Student: The target is a glutaredoxin family protein from Burkholderiaceae: MKRASGAPFVLYGRAWCHLCEDMRAELEPIAARHGLGVEWIDIDEDPLLEARYNERVPVLMLDGVELCQYRLDVRAVNAALDAREPRGR

The starting antibody Fv, numbered sequentially along each chain, is: VH: QVQLVQSGAEVKKPGASVKVSCKASGYNFLRYFIHWVRQAPGQRPEWMGWIYPFDGKTKYSQKFQDRVNLTRDTSASTVFMELINLRFEDTAIYYCIRAGAKIPWGQGTLVTVSS VL: EIVLTQSPLSLPVTLGQPASISCRSSQDLVDSNGNTYLNWFQQRPGQSPRRLIYKVSKRDSGVPDRFSGSGSGTDFTLRISRVEAEDIGVYYCMQSLKYPYTFGQGTRLEIK

Modelled complex:
Amino acid sequence: MKRASGAPFVLYGRAWCHLCEDMRAELEPIAARHGLGVEWIDIDEDPLLEARYNERVPVLMLDGVELCQYRLDVRAVNAALDAREPRGR
Amino acid sequence: QVQLVQSGAEVKKPGASVKVSCKASGYNFLRYFIHWVRQAPGQRPEWMGWIYPFDGKTKYSQKFQDRVNLTRDTSASTVFMELINLRFEDTAIYYCIRAGAKIPWGQGTLVTVSS
Amino acid sequence: EIVLTQSPLSLPVTLGQPASISCRSSQDLVDSNGNTYLNWFQQRPGQSPRRLIYKVSKRDSGVPDRFSGSGSGTDFTLRISRVEAEDIGVYYCMQSLKYPYTFGQGTRLEIK
């Protein structure tokens, strides 16, 4: 199954969830600096996603690997980005 | 089954306070935001604010922030909305609303402010 | 804050006929991911509101397929393809992009 097109970050959330909006707002500038997209997914639109994530939102994934839930963990995000393509210039 | 059951109707005098309860069941109370909306007779609904029961954090509409206080009792799975310094225009039905699927609403609590 | 303006405010209809309700927003309702946060709520007499449509056109589960939403930019429409007696009530558009969340004035649907 393809990952979300052009969006290696996937953020699972739900409607009227301020924590979800906070995590997205904090993530977007980090993602932009690395040229990466963020896909937002409302788990309540899919019964399988709702069953899997339920009360755990927001949940942040990078390349299918869970990085954090509830609050953005900037250290975990930066570590995952470094490991992903650490071709420093 | 998700249910939000609110406390009964209240009649108050101007200058008094009211505290409406909203008891949640059928889901993990701690992990869903609860929003509050009121609807005065013949008026559009107005958003008042939210509470996150896990940590008790709140956000209020600027219109209400000096008069509204949202709290919770985690052991009773209950949220409370307190509105102080009541005025005649605060006469409304007050609703609690859970975030997430279908955006379920409580049955509403009529608060009447009359002298 | 974002103002929503509905028209008409009163809509008498004949059973079995279509109905359309318009909502105009004072600004677009699009987030950085391209999602549009325009919702439609139904409030039957004596009941609390129920969400029918979210993200412009998506029906909540259990909402009959005679209800549909459409629109873009700042102009949105709720359509009922065949009005039934149970559809009597007030319909509100509502935006959930920015706090404070705001509602339209409502459109009262009644059967002629």

Tutor: All structures and outcomes here are inferred from computer predictions, not measured.

Student: Would ordering VH A99V + VL S96N give me a better binder than the starting design?

Tutor: No, a much worse one is predicted. Both original residues, in CDR-H3 and CDR-L3, lie against target W16. Larger side chains may fit awkwardly there, but the variant has no reliable pose to show it.

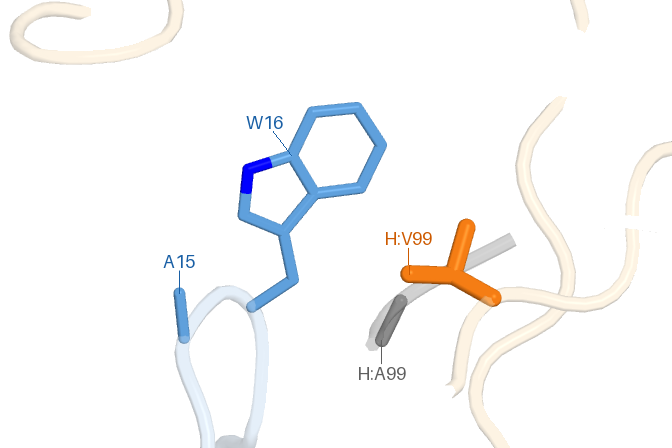
VH A99V beside target A15 and W16, with the old side chain gray, the new one orange and target residues blue. Here and below, any dashes link polar atoms that lie close in one sampled model; the text follows the consensus of the predictions, so the two can differ.

Student: Does VL S32Y + N33D undermine what the baseline does well?

Tutor: Yes, badly, in the prediction. In CDR-L1, S32 hydrogen-bonds to target E28, and N33 to target R24 and the V38 backbone. No dependable placement emerges, perhaps because tyrosine is bulky and aspartate cannot donate a hydrogen bond.

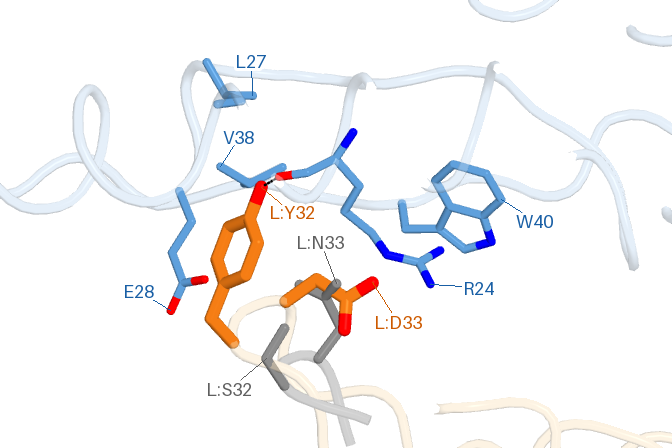
VL S32Y + N33D with target R24, L27, E28, V38 and W40.

Student: If VH K57D + G100H were built, would it beat the baseline?

Tutor: Probably not; it is predicted to fall far short, with no settled pose. Removing K57's positive charge near target R71 looks sensible, but G100 shares a backbone hydrogen bond with target A15, which histidine might disturb.

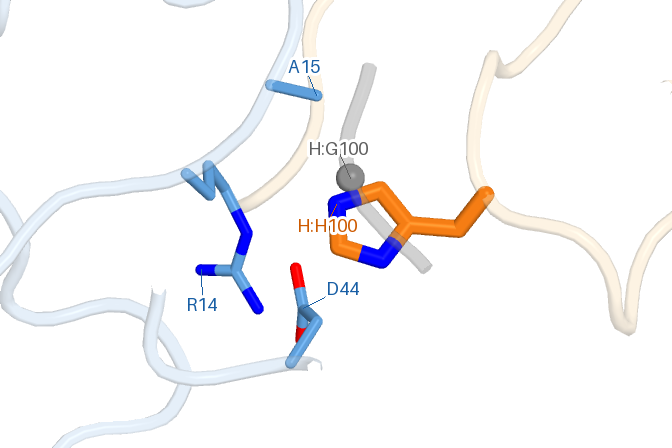
VH G100H overlaid on the baseline pose, near target R14, A15 and D44.

Student: Would VH A101L + I103L give me a better binder?

Tutor: No, it is expected to be far worse. A101 touches target D44 and bonds to it through the backbone, while I103 rests on target W16. The leucines' placement is uncertain, though their different shapes might unsettle CDR-H3.

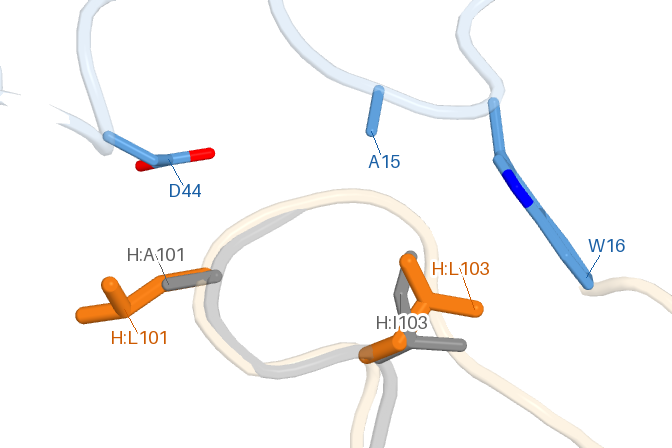
VH A101L + I103L with target A15, W16 and D44.

Student: Does VH A99N + K102T + VL N33S undermine the baseline?

Tutor: No, it builds on it with a large predicted gain, and all three carry forward. VH N99 keeps alanine's contact with target W16 and adds hydrogen bonds to the A15 and W16 backbone. VL S33 keeps the bond to target R24 but drops the one to V38, and VH Y32 loses its bond to target N54. VH 102 has no lasting contact either way. The new backbone bonds plausibly help, but no replacement is isolated.

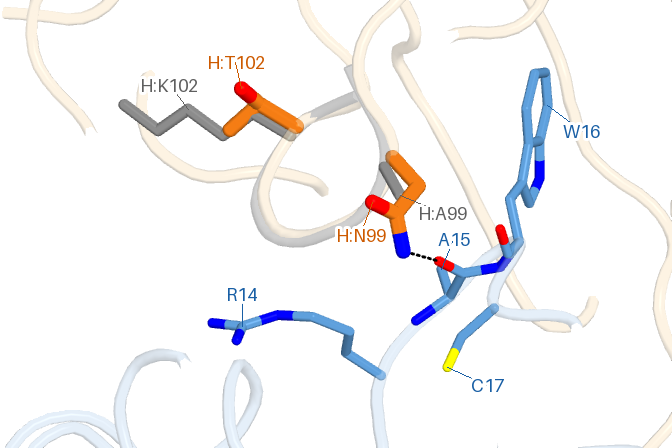
VH A99N + K102T with target R14, A15, W16 and C17.

Student: Would VH R31L + VL S33N beat this new baseline?

Tutor: Probably not; predicted binding drops sharply and the pose becomes unclear. VH R31 lies against target E55 and Y70, where leucine would offer less reach and no charge. The VL replacement restores the original asparagine beside target R24.

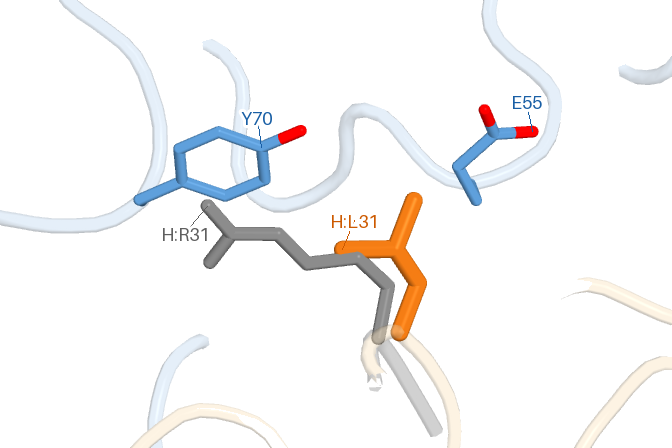
VH R31L overlaid on the baseline pose, near target E55 and Y70.

Student: Would ordering VH F33L + VL Y54F get me a better binder?

Tutor: No, a far worse one, as modelled. VH F33 covers target C17, H18 and L19, and framework VL Y54 meets target E45. Both replacements look conservative, yet no convincing complex forms, and the contacts don't say why.

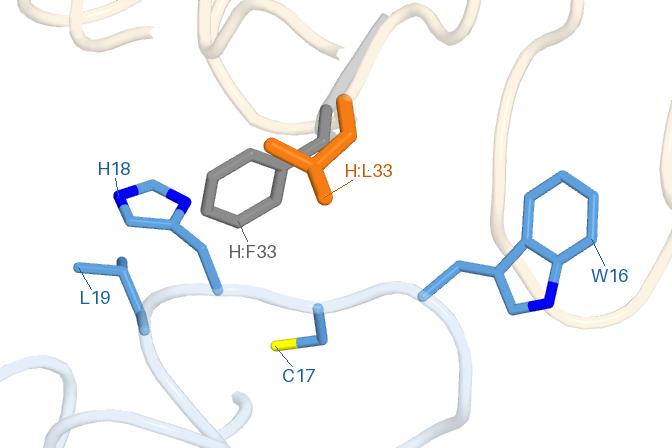
VH F33L with target W16, C17, H18 and L19.

Student: Does VH D55E + N99R undermine the baseline?

Tutor: Yes, severely, by prediction, leaving no trustworthy pose. Glutamate lengthens the side chain that forms a salt bridge with target R71. Arginine may be too long to reproduce N99's bonds to the target's A15 and W16 backbone.

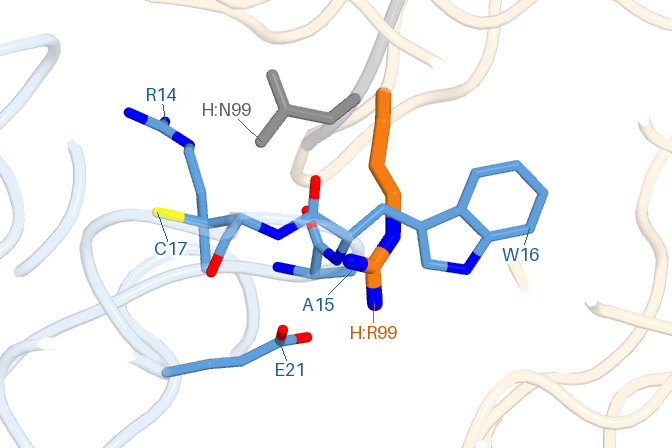
VH N99R overlaid on the baseline pose, near target R14, A15, W16, C17 and E21.

Student: If built, would VH D55W + VL K58R come out ahead?

Tutor: Probably not; it is computed to trail far behind, without a clear placement. Tryptophan cannot keep VH D55's salt bridge to target R71. Arginine could in principle keep VL K58's bridge to target E45, so I suspect the tryptophan more.

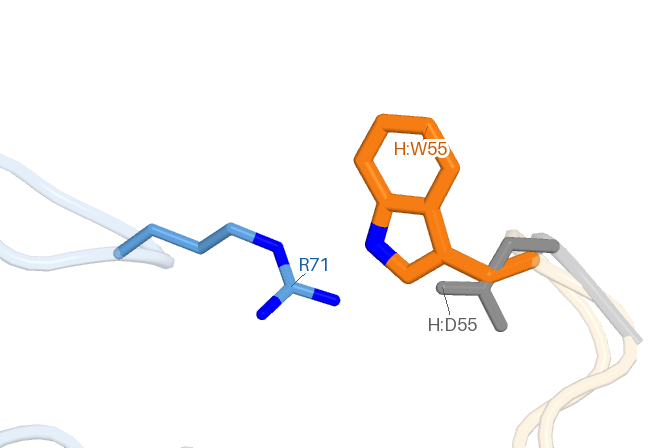
VH D55W overlaid on the baseline pose, near target R71.

Student: Would VH Y32I + D55E + I103L make a better binder?

Tutor: No, the prediction is much worse, with an unresolved pose. Y32 hydrogen-bonds to target R14 and lies against E55, and isoleucine lacks its ring and hydroxyl. The other replacements alter contacts with target R71 and W16, so the blame can't be assigned.

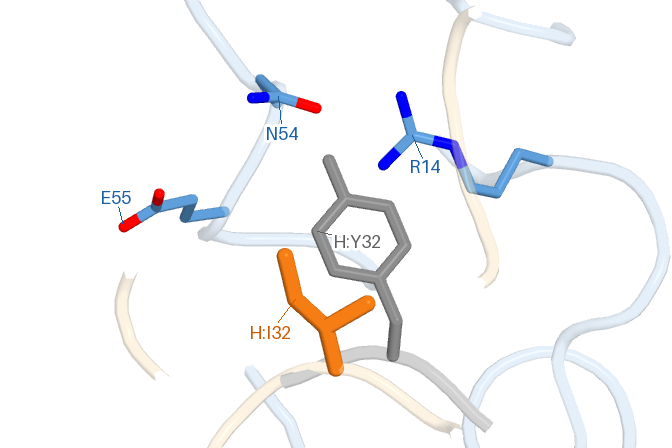
VH Y32I with target R14, N54 and E55.

Student: Does VL S32R + K58V + M94L undermine the baseline?

Tutor: Yes, heavily; the modelled complex is no longer well defined. Arginine could pair with target E28, as S32 does, but brings positive charge near target R24. Valine gives up the salt bridge to target E45, and leucine reshapes a contact with target W16.

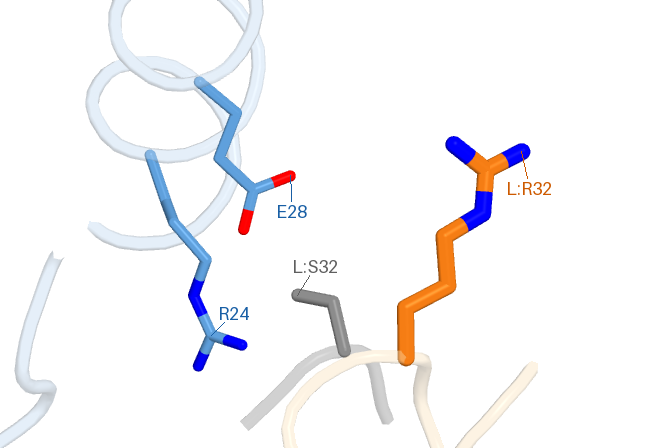
VL S32R overlaid on the baseline pose, near target R24 and E28.

Student: Would VH P53V + VL S33D beat the baseline?

Tutor: Probably not; it is expected to do far worse, and its position is uncertain. VH P53 makes no consistent target contact but may shape CDR-H2. Aspartate looks a natural substitute for VL S33 beside target R24, yet both variants carrying it fare poorly.

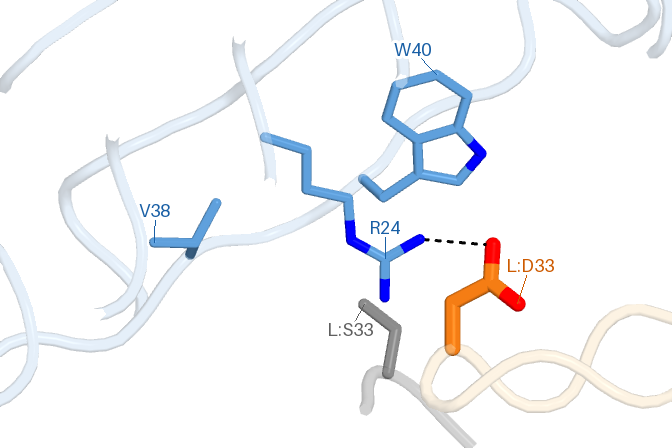
VL S33D with target R24, V38 and W40.

Student: Would ordering VH F54L + N99A + VL S33N give me a better binder?

Tutor: No, a much weaker one is predicted, with no firm pose. This reverses two adopted replacements, removing VH N99's bonds to the target backbone and the serine at target R24. That suggests they matter, though changing VH F54, which has no stable target contact, could contribute.

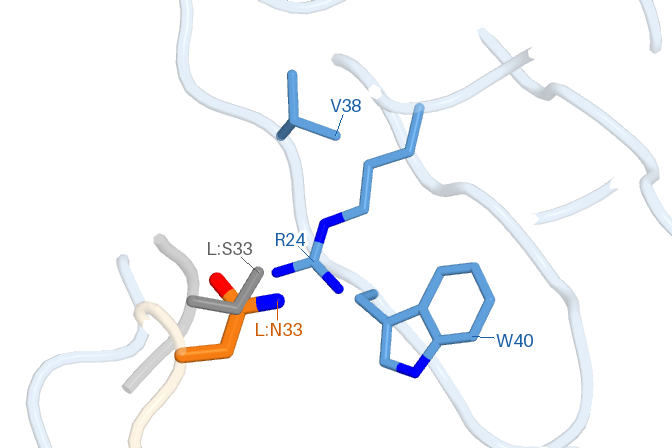
VL S33N with target R24, V38 and W40.

Student: Does VH F33D + VL S96D undermine the baseline?

Tutor: No, it brings a clear predicted improvement, and both carry forward. VH D33 trades phenylalanine's broad contact for hydrogen bonds to target H18's side chain and backbone. VL D96 still touches target W16 and now hydrogen-bonds to it, presumably at the ring NH.

Elsewhere, VH Y52 gains contact with target H18, and VL Y99 and Y101 engage target E21. VH N99's bond to the W16 backbone and VL F41's contact with W16 disappear. The aspartates seem to satisfy the target's hydrogen-bond donors, though they share the credit.

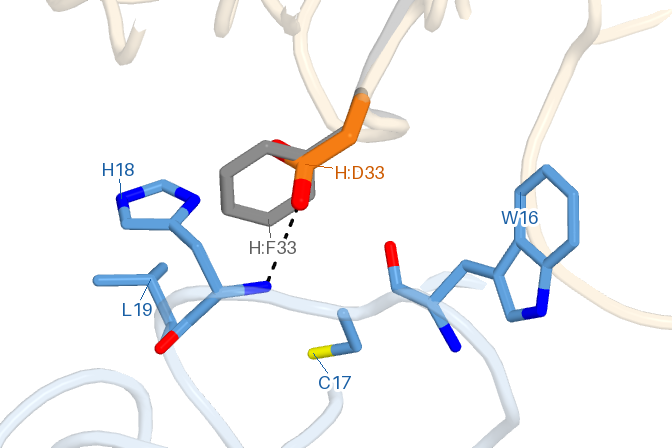
VH F33D with target W16, C17, H18 and L19.

Student: If built, would VH G100D + VL Y99K beat that baseline?

Tutor: Probably not; they are predicted to be about even, so the baseline stays. VL K99 swaps tyrosine's hydrogen bond to target E21 for a salt bridge. VH D100 puts negative charge near target D44, and CDR-H3 loses its bonds to target A15 and its hold on D44. Gain and loss may cancel.

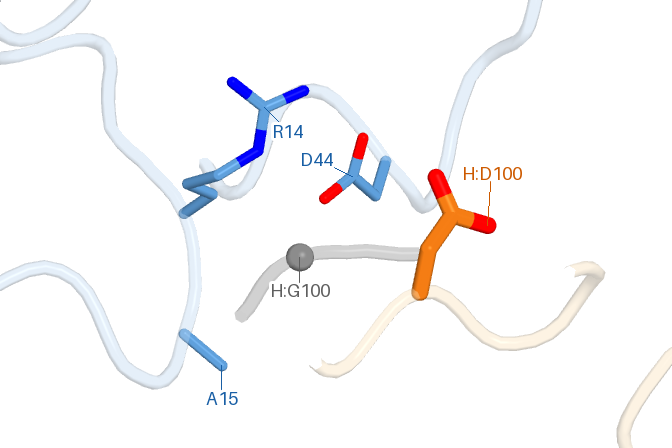
VH G100D with target R14, A15 and D44.

Student: Would VH D33L + VL Y101E give me a better binder?

Tutor: No, it is predicted to be far worse and has no credible pose. Leucine cannot make VH D33's bonds to target H18. Glutamate removes VL Y101's ring from target W16 and would probably repel its hydrogen-bond partner, target E21.

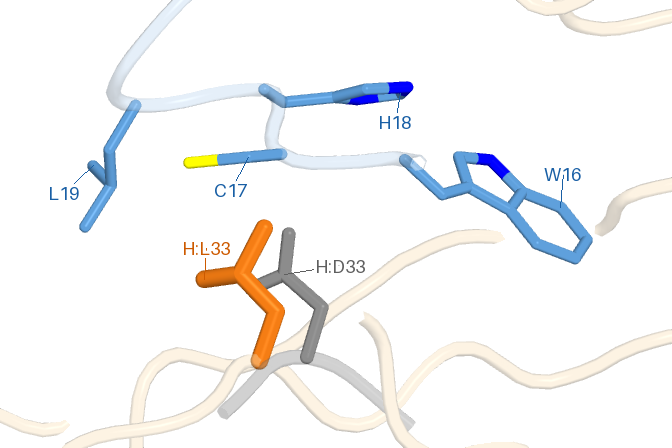
VH D33L with target W16, C17, H18 and L19.

Student: Does VH Y52W + VL Y54D + K55L undermine the baseline?

Tutor: Yes, greatly, in the model. VH W52 keeps target H18 and L19 and reaches Y70, and new contacts appear elsewhere with target A15, W40 and Y70. However, VL D54 puts negative charge by target D42 and E45, and VL L55 loses the salt bridge to E45. VH D55's bridge to target R71 goes too. The electrostatic cost probably outweighs the added packing.

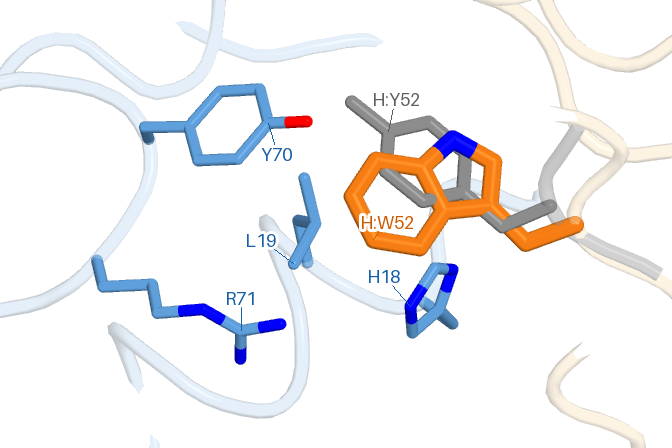
VH Y52W with target H18, L19, Y70 and R71.

Student: Would VH A101K + VL Y99Q come out ahead?

Tutor: Probably not; predicted binding is about level, so neither is kept. VH K101 retains alanine's contacts with target D44 and adds a salt bridge to target E50, while VL Q99 loses tyrosine's hold on target E21. These may offset each other.

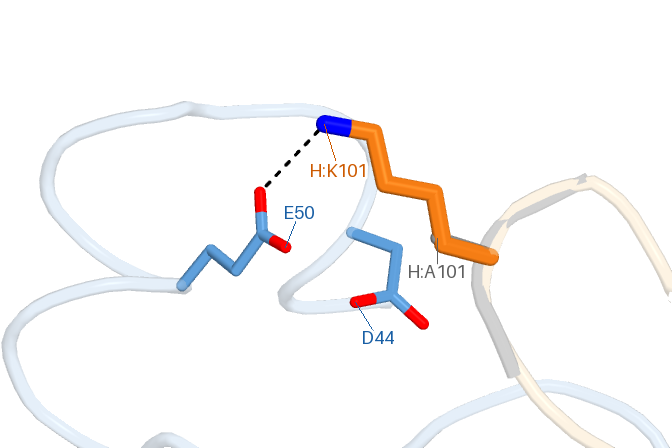
VH A101K with target D44 and E50.

Student: Which design is best overall?

Tutor: The one with VH F33D + A99N + K102T + VL N33S + S96D, predicted to bind far better than the start, with a well-defined interface: VH: QVQLVQSGAEVKKPGASVKVSCKASGYNFLRYDIHWVRQAPGQRPEWMGWIYPFDGKTKYSQKFQDRVNLTRDTSASTVFMELINLRFEDTAIYYCIRNGATIPWGQGTLVTVSS VL: EIVLTQSPLSLPVTLGQPASISCRSSQDLVDSSGNTYLNWFQQRPGQSPRRLIYKVSKRDSGVPDRFSGSGSGTDFTLRISRVEAEDIGVYYCMQDLKYPYTFGQGTRLEIK

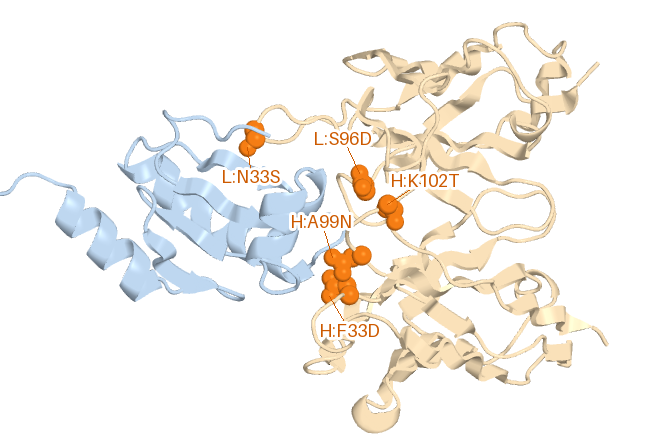
The whole final complex, target pale blue and binder pale orange, with side chains that differ from the start as orange spheres.

Student: What does this target want from a binder?

Tutor: The predictions favor enclosing target W16 with VH H35, I97 and I103 and VL M94 and Y101. They favor short polar side chains around that loop: VH N99 for the A15 backbone, VH D33 for H18 and VL D96 for W16.

Farther out, they favor complementary charges, with VL K55 and K58 at target E45, VL D31 at R24 and VH D55 at R71. They also favor keeping VH R31 and Y32 by target E55, and serines at VL 32 and 33 for target E28 and R24. VH 100 and 101 and VL 99 appear more tolerant.

They disfavor leucine at VH 33, valine or arginine at VH 99, lost salt bridges, and acidic side chains at VL 54 or 101, facing the target's own acids. Since every trial combines replacements, each single-position preference remains an inference.